# Shaping an antibody against a Rho-binding antiterminator

Our target was a Rho-binding antiterminator from Cytophagales, possibly just one domain of the protein. Its binding site lay mostly on β-strands, with a helix and loops at the margins.

Target sequence: MYMTTSAYTPISCTFHGYLESWMKQQQACKIRYRQDDGSSVQVSSRIIDLFSWQGAEYLLMEKGQLIRLERLESVNDTSSLGLEI

Starting antibody Fv: VH: DVQLKQSGPGLVQPSQSLSITCTVSGFSLNAYLIHWVRQSPGKGLEWLGVILNEEMKKYNAAFISRLTISKDNSKSQVFFKMNSLQANDTGIYYCGRQESSKKIGYWGQGTSVTVSS VL: DIQMTQTTSSLSASLGDRVTISCRASQDISKYLNWYQQKPDGTVKLLIYYASSLQSGVPSRFSGSGSGTDYSLTISNLEQEDIATYFCQQSYSDTLTFGGGTKLEIK

Backbone model:
């Protein structure tokens, strides 16, 4: 049974746990994510909040930028991909 | 230091509007969700709504027809407006800053509101 | 909406006592439960989050416990400054709800 070719890649529970830990420590994080146009950017920011809104989960950064968790590629060189869900 | 300071009137006539301004300092308003909560006699605390920005705000369903929450990040101010007040809207109104996990870690001092009959 | 019930509306105790304040949710809230203190002057502060985690700056005589639908706040060794009303609040849903409060008085 092969997997669908959907571009959707859900965030793992393990990766979510790392995000929560870094947020609680108020640690500046190296955050890489995919933008709407498909390009990747990397920024340095503390994680201010992780919250759900209308069925999606978001990461809120120091300057008010919101990132859907499913768009995260890595944080602090920890990849969101390949981790167990 | 994180502070939320509230303004607004103490006495409101029935069917009039209530306006409260929550002015924040010690943090960037654009990076935090702000909640509004009231305490009425005999009901305890009642959540009214939350705002991050104009696309991300939510109201308690019981108040959605008469409540507007808005903000001005450049002035560090959040605005609360509720229309058609009645006697049972008498109470203390608070703004509060969300911390992770939808806990309200910092609270304004409260605005006491009396709706005379 | 998730209803939060604090059946004890007021409680009287002596300095040095240990008291427990109960809170019940209308459904399982998976420990997404916070406790707040409202002083007589109206000042509100967060005490406990995620059922049992102590907020920074809160004295260790405050503790929280519970799971599922049943939660409690325990205050050990009561002090004069603990005169307040205590509220539970669920953070499980996007619509936050609070208990009716428990007013603590010291004899």
């Amino acid at each position: 049974m092969y997997m669908t070719t959907s571009a959707y890649t859900p965030i793992s529970c393990t990766f979510h746990g790392y995000l929560e830990s870094w947020m609680k420590q108020q640690q500046a994080c190296k955050i890489r994510y995919r933008q709407d146009d498909g390009s990747s950017v990397q920024v340095s920011s503390r994680i201010i909040d992780l919250f759900s809104w209308q069925g999606a989960e978001y990461l809120l950064m120091e300057k008010g930028q919101l990132i859907r968790l499913e768009r995260l590629e890595s944080v602090n060189d920890t990849s969101s991909l390949g981790l167990e869900i | 230091d994180v502070q939320l300071k509230q303004s607004g009137p103490g006495l409101v006539q029935p069917s009039q509007s209530l306006s409260i301004t929550c002015t924040v300092s010690g943090f960037s308003l654009n990076a935090y969700l702000i909640h509004w909560v009231r305490q009425s006699p005999g009901k305890g605390l009642e959540w009214l709504g939350v705002i991050l920005n104009e696309e991300m705000k939510k109201y308690n369903a019981a108040f959605i027809s008469r409540l507007t929450i808005s903000k001005d990040n450049s002035k560090s101010q959040v605005f609360f407006k509720m229309n058609s007040l009645q006697a049972n809207d008498t109470g203390i109104y608070y703004c509060g800053r969300q911390e992770s996990s939808k806990k309200i870690g910092y609270w304004g001092q409260g605005t006491s509101v009396t709706v005379s009959s | 909406d998730i209803q939060m019930t604090q059946t004890t509306s007021s409680l009287s105790a002596s300095l040095g006592d240990r008291v427990t304040i109960s809170c019940r949710a209308s459904q399982d809230i998976s420990k997404y439960l916070n406790w707040y203190q409202q002083k007589p002057d109206g000042t509100v502060k967060l005490l406990i989050y995620y059922a049992s985690s102590l907020q920074s700056g809160v004295p260790s005589r405050f503790s929280g416990s519970g799971s599922g639908t049943d939660y409690s706040l325990t205050i050990s060794n009561l002090e004069q400054e603990d005169i307040a009303t205590y509220f539970c609040q669920q953070s499980y849903s996007d619509t936050l709800t609070f208990g009716g409060g428990t007013k603590l008085e010291i004899k």

Numbering runs sequentially along each chain, without an antibody scheme. All structures and outcomes here came from computational prediction, not measurement.

The target's strands presented aromatic F51, W53 and Y58, aliphatic I48, L60 and L66, and acidic D49. Its M23 sat on the helix and its E62 in a loop. The starting design met this surface mainly through its heavy-chain loops and served as the first running best.

## 1. Heavy-chain 101 and light-chain 94

With heavy-chain S101→R + light-chain D94→H, predicted binding was much weaker. The serine in CDR-H3 had only grazed target D49, and the aspartate in CDR-L3 target S52 and Q54. The mutant could not be placed reliably, and those faint contacts did not explain why.

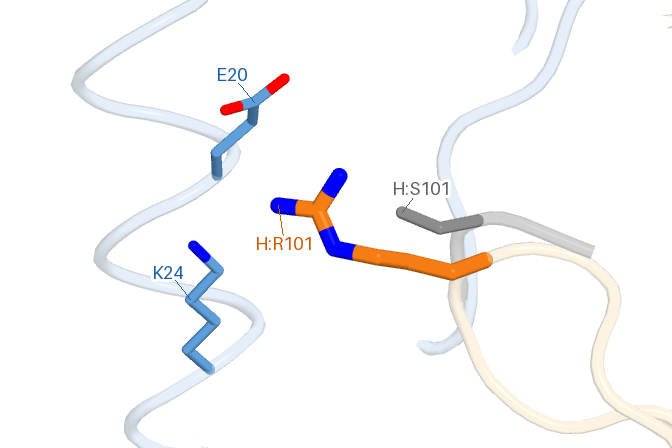
Heavy-chain S101→R is shown with target E20 and K24, the old side chain in gray, the new in orange and the target's residues in blue. Throughout, dashed lines are the polar contacts of just the one model drawn; the text goes by what most predictions agree on, which may be fewer bonds.

## 2. Heavy-chain 32 and light-chain 94

Heavy-chain Y32→R + light-chain D94→L was computed to be highly unfavorable. The tyrosine in CDR-H1 had rested against target I48, and the mutant's position was uncertain. Arginine may be a poor partner for that hydrocarbon, though either mutation could have been responsible.

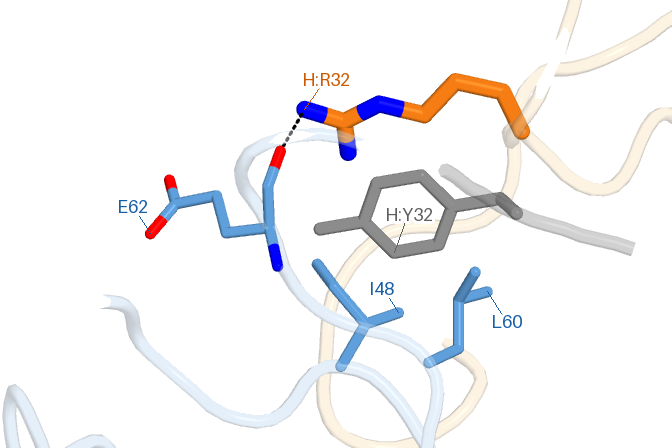
Heavy-chain Y32→R is shown with target I48, L60 and E62.

## 3. Heavy-chain 32 and 55

Predicted binding was also far weaker for heavy-chain Y32→W + E55→R. Tryptophan kept an aromatic ring where tyrosine had met target I48, but added bulk, while arginine reversed a CDR-H2 charge at the fringe of target W53. No dependable arrangement emerged to separate their effects.

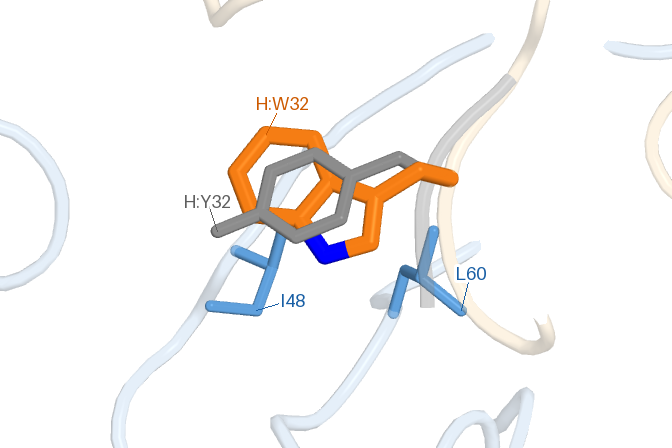
Heavy-chain Y32→W is overlaid on the earlier pose beside target I48 and L60.

## 4. Light-chain 94

On its own, light-chain D94→I was computed to be strongly unfavorable. A hydrophobic side chain replaced an acid that had just brushed the target's polar S52 and Q54, and the docking became uncertain. Such slight contacts hardly accounted for so large a loss.

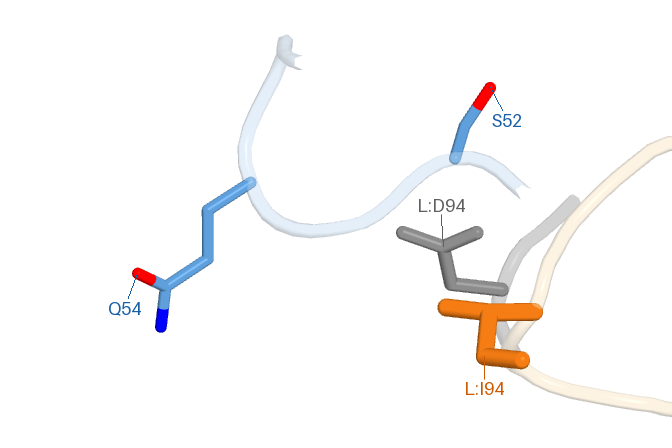
Light-chain D94→I is overlaid on the earlier pose beside target S52 and Q54.

## 5. Heavy-chain 53

Heavy-chain N53→I made predicted binding much weaker. This CDR-H2 asparagine had skimmed target L66, so isoleucine might have seemed a natural partner, yet the mutant found no convincing placement. Perhaps asparagine supported the loop's shape; the contacts did not say.

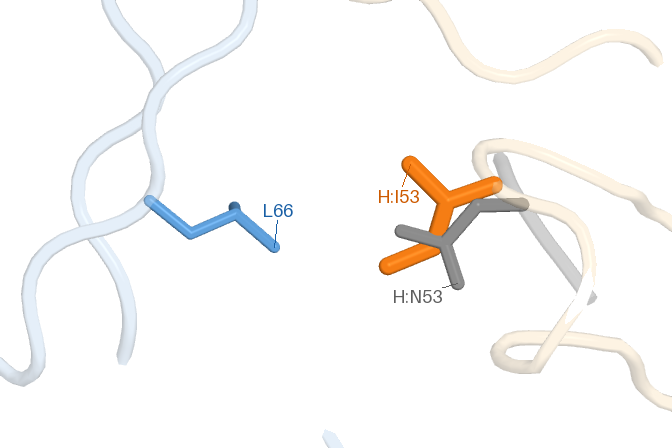
Heavy-chain N53→I is overlaid on the earlier pose beside target L66.

## 6. Heavy-chain 30

For heavy-chain N30→T, predicted binding was weaker. The CDR-H1 asparagine had hydrogen-bonded to the backbone of target K63. The shorter threonine may have been unable to reach, although the modelled complex was too uncertain to confirm that.

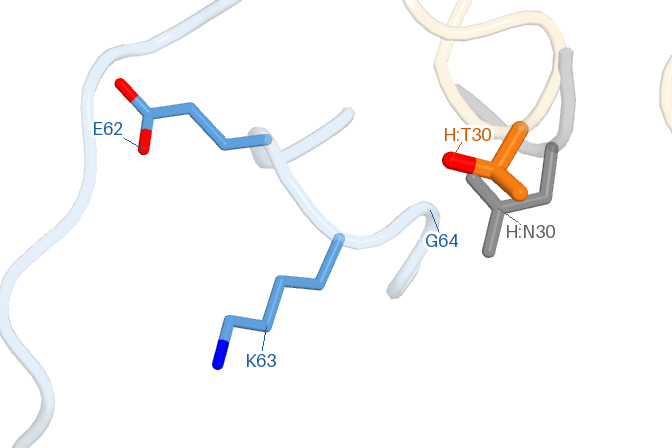
Heavy-chain N30→T is shown with target E62, K63 and G64.

## 7. Heavy-chain 30 and 98

Heavy-chain N30→T + Q98→R gave stronger predicted binding and became the running best. Threonine gave up the backbone hydrogen bond and only grazed target K63 and G64. In CDR-H3, however, glutamine's hydrogen bond to target D49 gave way to an arginine that lay against the acid and formed a salt bridge.

Since the threonine alone had been unfavorable, the gain pointed to the arginine and its complementary charge. Both mutations were carried forward.

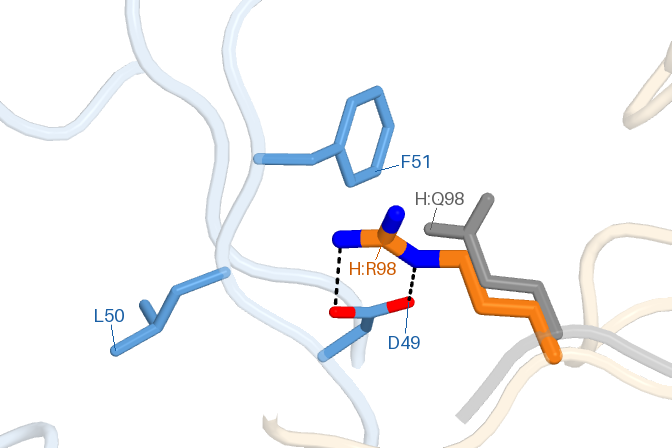
Heavy-chain Q98→R is shown with target D49, L50 and F51.

## 8. Heavy-chain 32 and 98

Next came heavy-chain Y32→K + R98→P, computed to be very unfavorable. It removed both the ring against target I48 and the arginine paired with target D49, leaving no trustworthy pose. Proline cannot form a salt bridge and may also have constrained the loop.

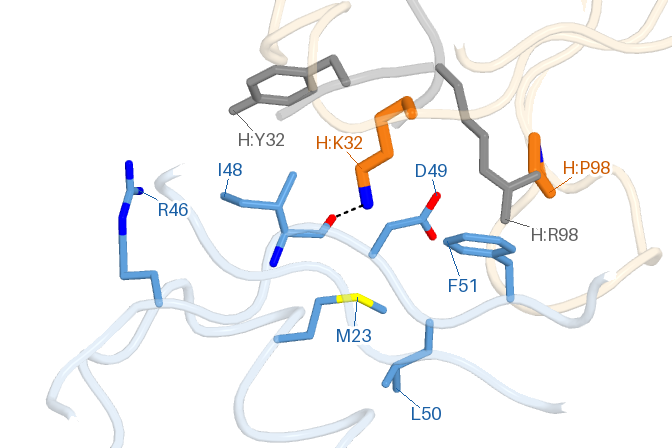
Heavy-chain Y32→K + R98→P is shown with target M23, R46, I48, D49, L50 and F51.

## 9. Heavy-chain 32 and 98 again

Predicted binding was far weaker with heavy-chain Y32→D + R98→F. An acid replaced the partner of the target's hydrophobic I48, and an uncharged ring replaced the partner of its acidic D49. Both were plausible mismatches, but the unresolved complex let us blame neither individually.

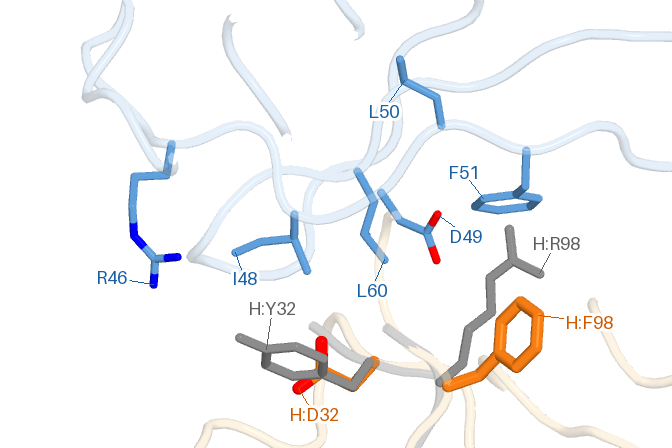
Heavy-chain Y32→D + R98→F is overlaid on the earlier pose beside target I48, D49, F51 and neighbors.

## 10. Heavy-chain 98 and 100

The conservative pair, heavy-chain R98→K + S100→T, was computed to be unfavorable. Lysine kept the salt bridge to target D49 but lost arginine's close packing, while threonine met target M23 as serine had. Arginine's broad, flat tip may therefore have offered more than charge, although the threonine could also have contributed to the loss.

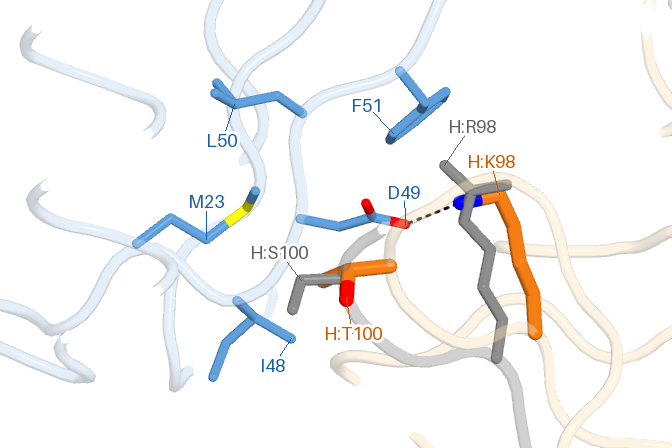
Heavy-chain R98→K + S100→T is shown with target M23, I48, D49, L50 and F51.

## 11. Heavy-chain 58

Heavy-chain K58→V led to weaker predicted binding. The CDR-H2 lysine had lain against target W53; valine reached both F51 and W53, but the antibody shifted.

Heavy-chain L33 gained contact with target D49, V50 with target F51, and N53 hydrogen-bonded to the backbone of target G64. Meanwhile, heavy-chain Y32 lost target I48, L52 lost target L60, and M56 lost target F51. Those losses apparently outweighed the gains.

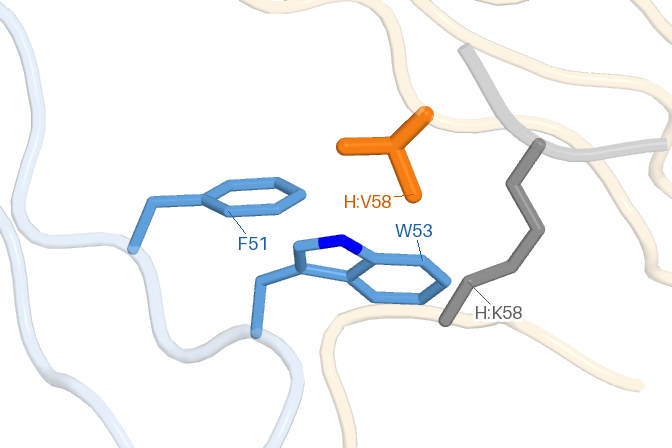
Heavy-chain K58→V is shown with target F51 and W53.

## 12. Light-chain 94

When light-chain D94→I was made on the current design, predicted binding was stronger, and this mutant became the running best. Aspartate had only brushed target S52, whereas isoleucine settled against the ring of target W53, a suitable hydrophobic partner.

The same mutation had been strongly unfavorable in mutant 4, before heavy-chain T30 and R98 arrived. Perhaps the salt bridge now steadied the antibody enough for isoleucine to pay off.

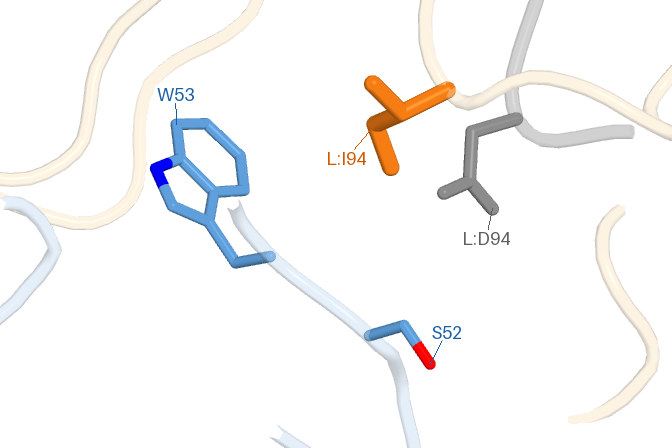
Light-chain D94→I is shown with target S52 and W53.

## 13. Heavy-chain 33 and 100

Heavy-chain L33→H + S100→H was computed to be highly unfavorable. The CDR-H1 leucine had pressed against target F51, and the small serine had fitted beside target M23 and I48. Polar rings may have suited those hydrophobic surroundings poorly, but the mutant's placement was too doubtful to tell which mattered.

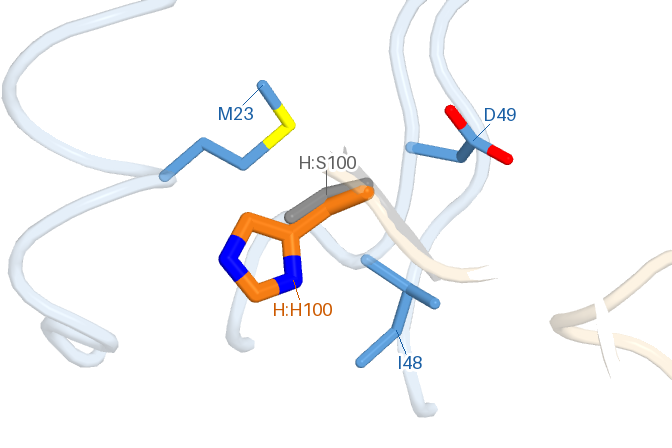
Heavy-chain S100→H is overlaid on the earlier pose beside target M23, I48 and D49.

## 14. Heavy-chain 30 and 57

With heavy-chain T30→D + K57→D, predicted binding was weaker. Position 30 still skimmed target L60 and G64, now also K63 without forming a salt bridge, and position 57 stayed at the edge of target W53. These contacts explained little, though the added negative charge may have been unwelcome near the target's acids.

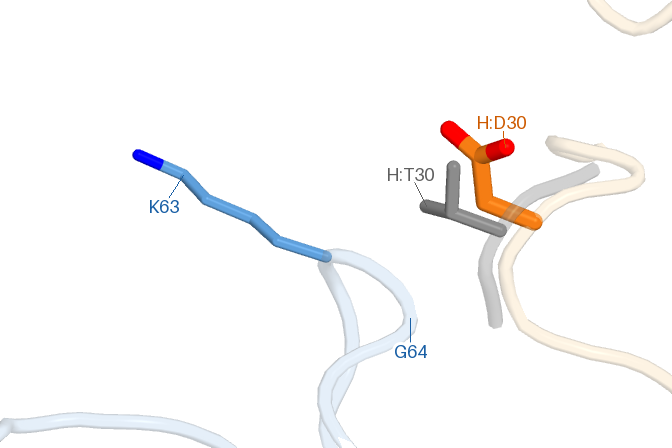
Heavy-chain T30→D is shown with target K63 and G64.

## 15. Heavy-chain 33 and 52

Predicted binding was stronger for heavy-chain L33→I + L52→V, our new running best. Isoleucine kept the contact with target F51 and added L60. In CDR-H2, valine traded leucine's contacts with target L60 and L66 for F51 and W53. These β-branched side chains seemed to fit the hydrophobic patch better, though the credit belonged to the pair.

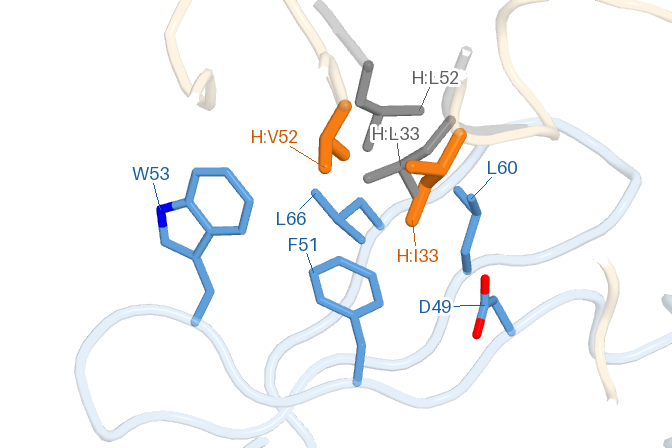
Heavy-chain L33→I + L52→V is shown with target D49, F51, W53, L60 and L66.

## 16. Heavy-chain 31

Heavy-chain A31→R was computed to be strongly unfavorable. The CDR-H1 alanine had sat against target E62. Despite its opposite charge, arginine made no salt bridge and instead hydrogen-bonded to that residue's backbone. Its bulk may have spoiled a close fit.

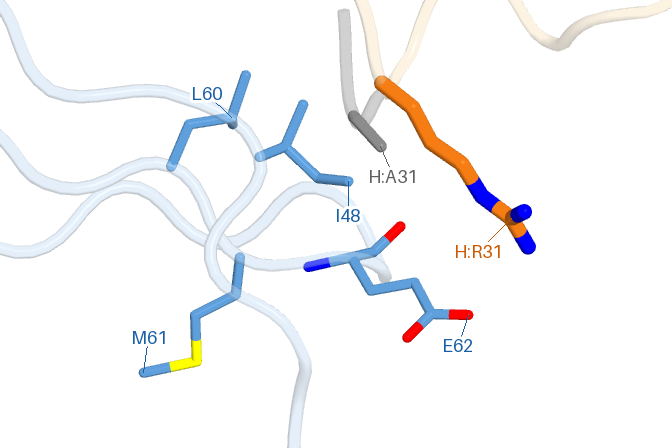
Heavy-chain A31→R is shown with target I48, L60, M61 and E62.

## What the predictions favored

The best design overall was mutant 15, carrying heavy-chain N30→T + L33→I + L52→V + Q98→R and light-chain D94→I. Its modelled interface was confident, and its predicted binding was much stronger than at the start.

Final design: VH: DVQLKQSGPGLVQPSQSLSITCTVSGFSLTAYIIHWVRQSPGKGLEWLGVIVNEEMKKYNAAFISRLTISKDNSKSQVFFKMNSLQANDTGIYYCGRRESSKKIGYWGQGTSVTVSS VL: DIQMTQTTSSLSASLGDRVTISCRASQDISKYLNWYQQKPDGTVKLLIYYASSLQSGVPSRFSGSGSGTDYSLTISNLEQEDIATYFCQQSYSITLTFGGGTKLEIK

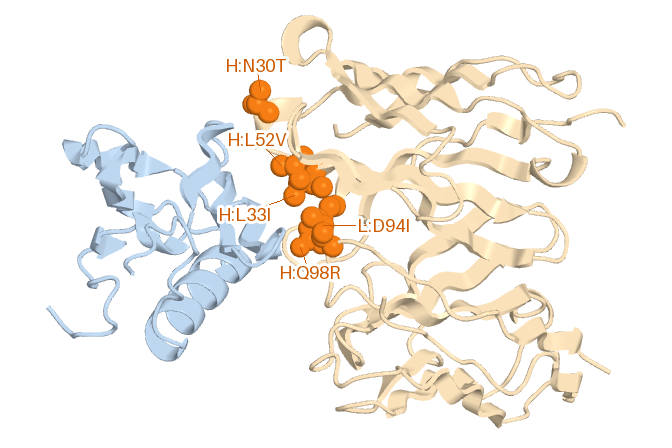
The whole final complex is shown with the target in pale blue, the binder in pale orange and side chains that differ from the start as orange spheres.

The predictions favored hydrophobic cover for target F51 and W53, supplied by heavy-chain I33, V50, V52 and M56, with K58 lying against the tryptophan. Light-chain I94 reached both rings, but helped only after the changes at heavy-chain 30 and 98. Target D49 was best served by arginine at heavy-chain 98.

Around that core, the favored design kept heavy-chain Y32 against target I48, small A31 against target E62 and small S100 against target M23, along with the polar heavy-chain N53. Every replacement of Y32 or S100 fared worse, although always alongside another mutation.

The predictions argued against bulk at heavy-chain 31, extra acids at the rim, and hydrophobic swaps that shifted the antibody off its existing contacts. They favored closely fitted aliphatic side chains on the target's aromatic patch, with a well-placed arginine on the acid beside it.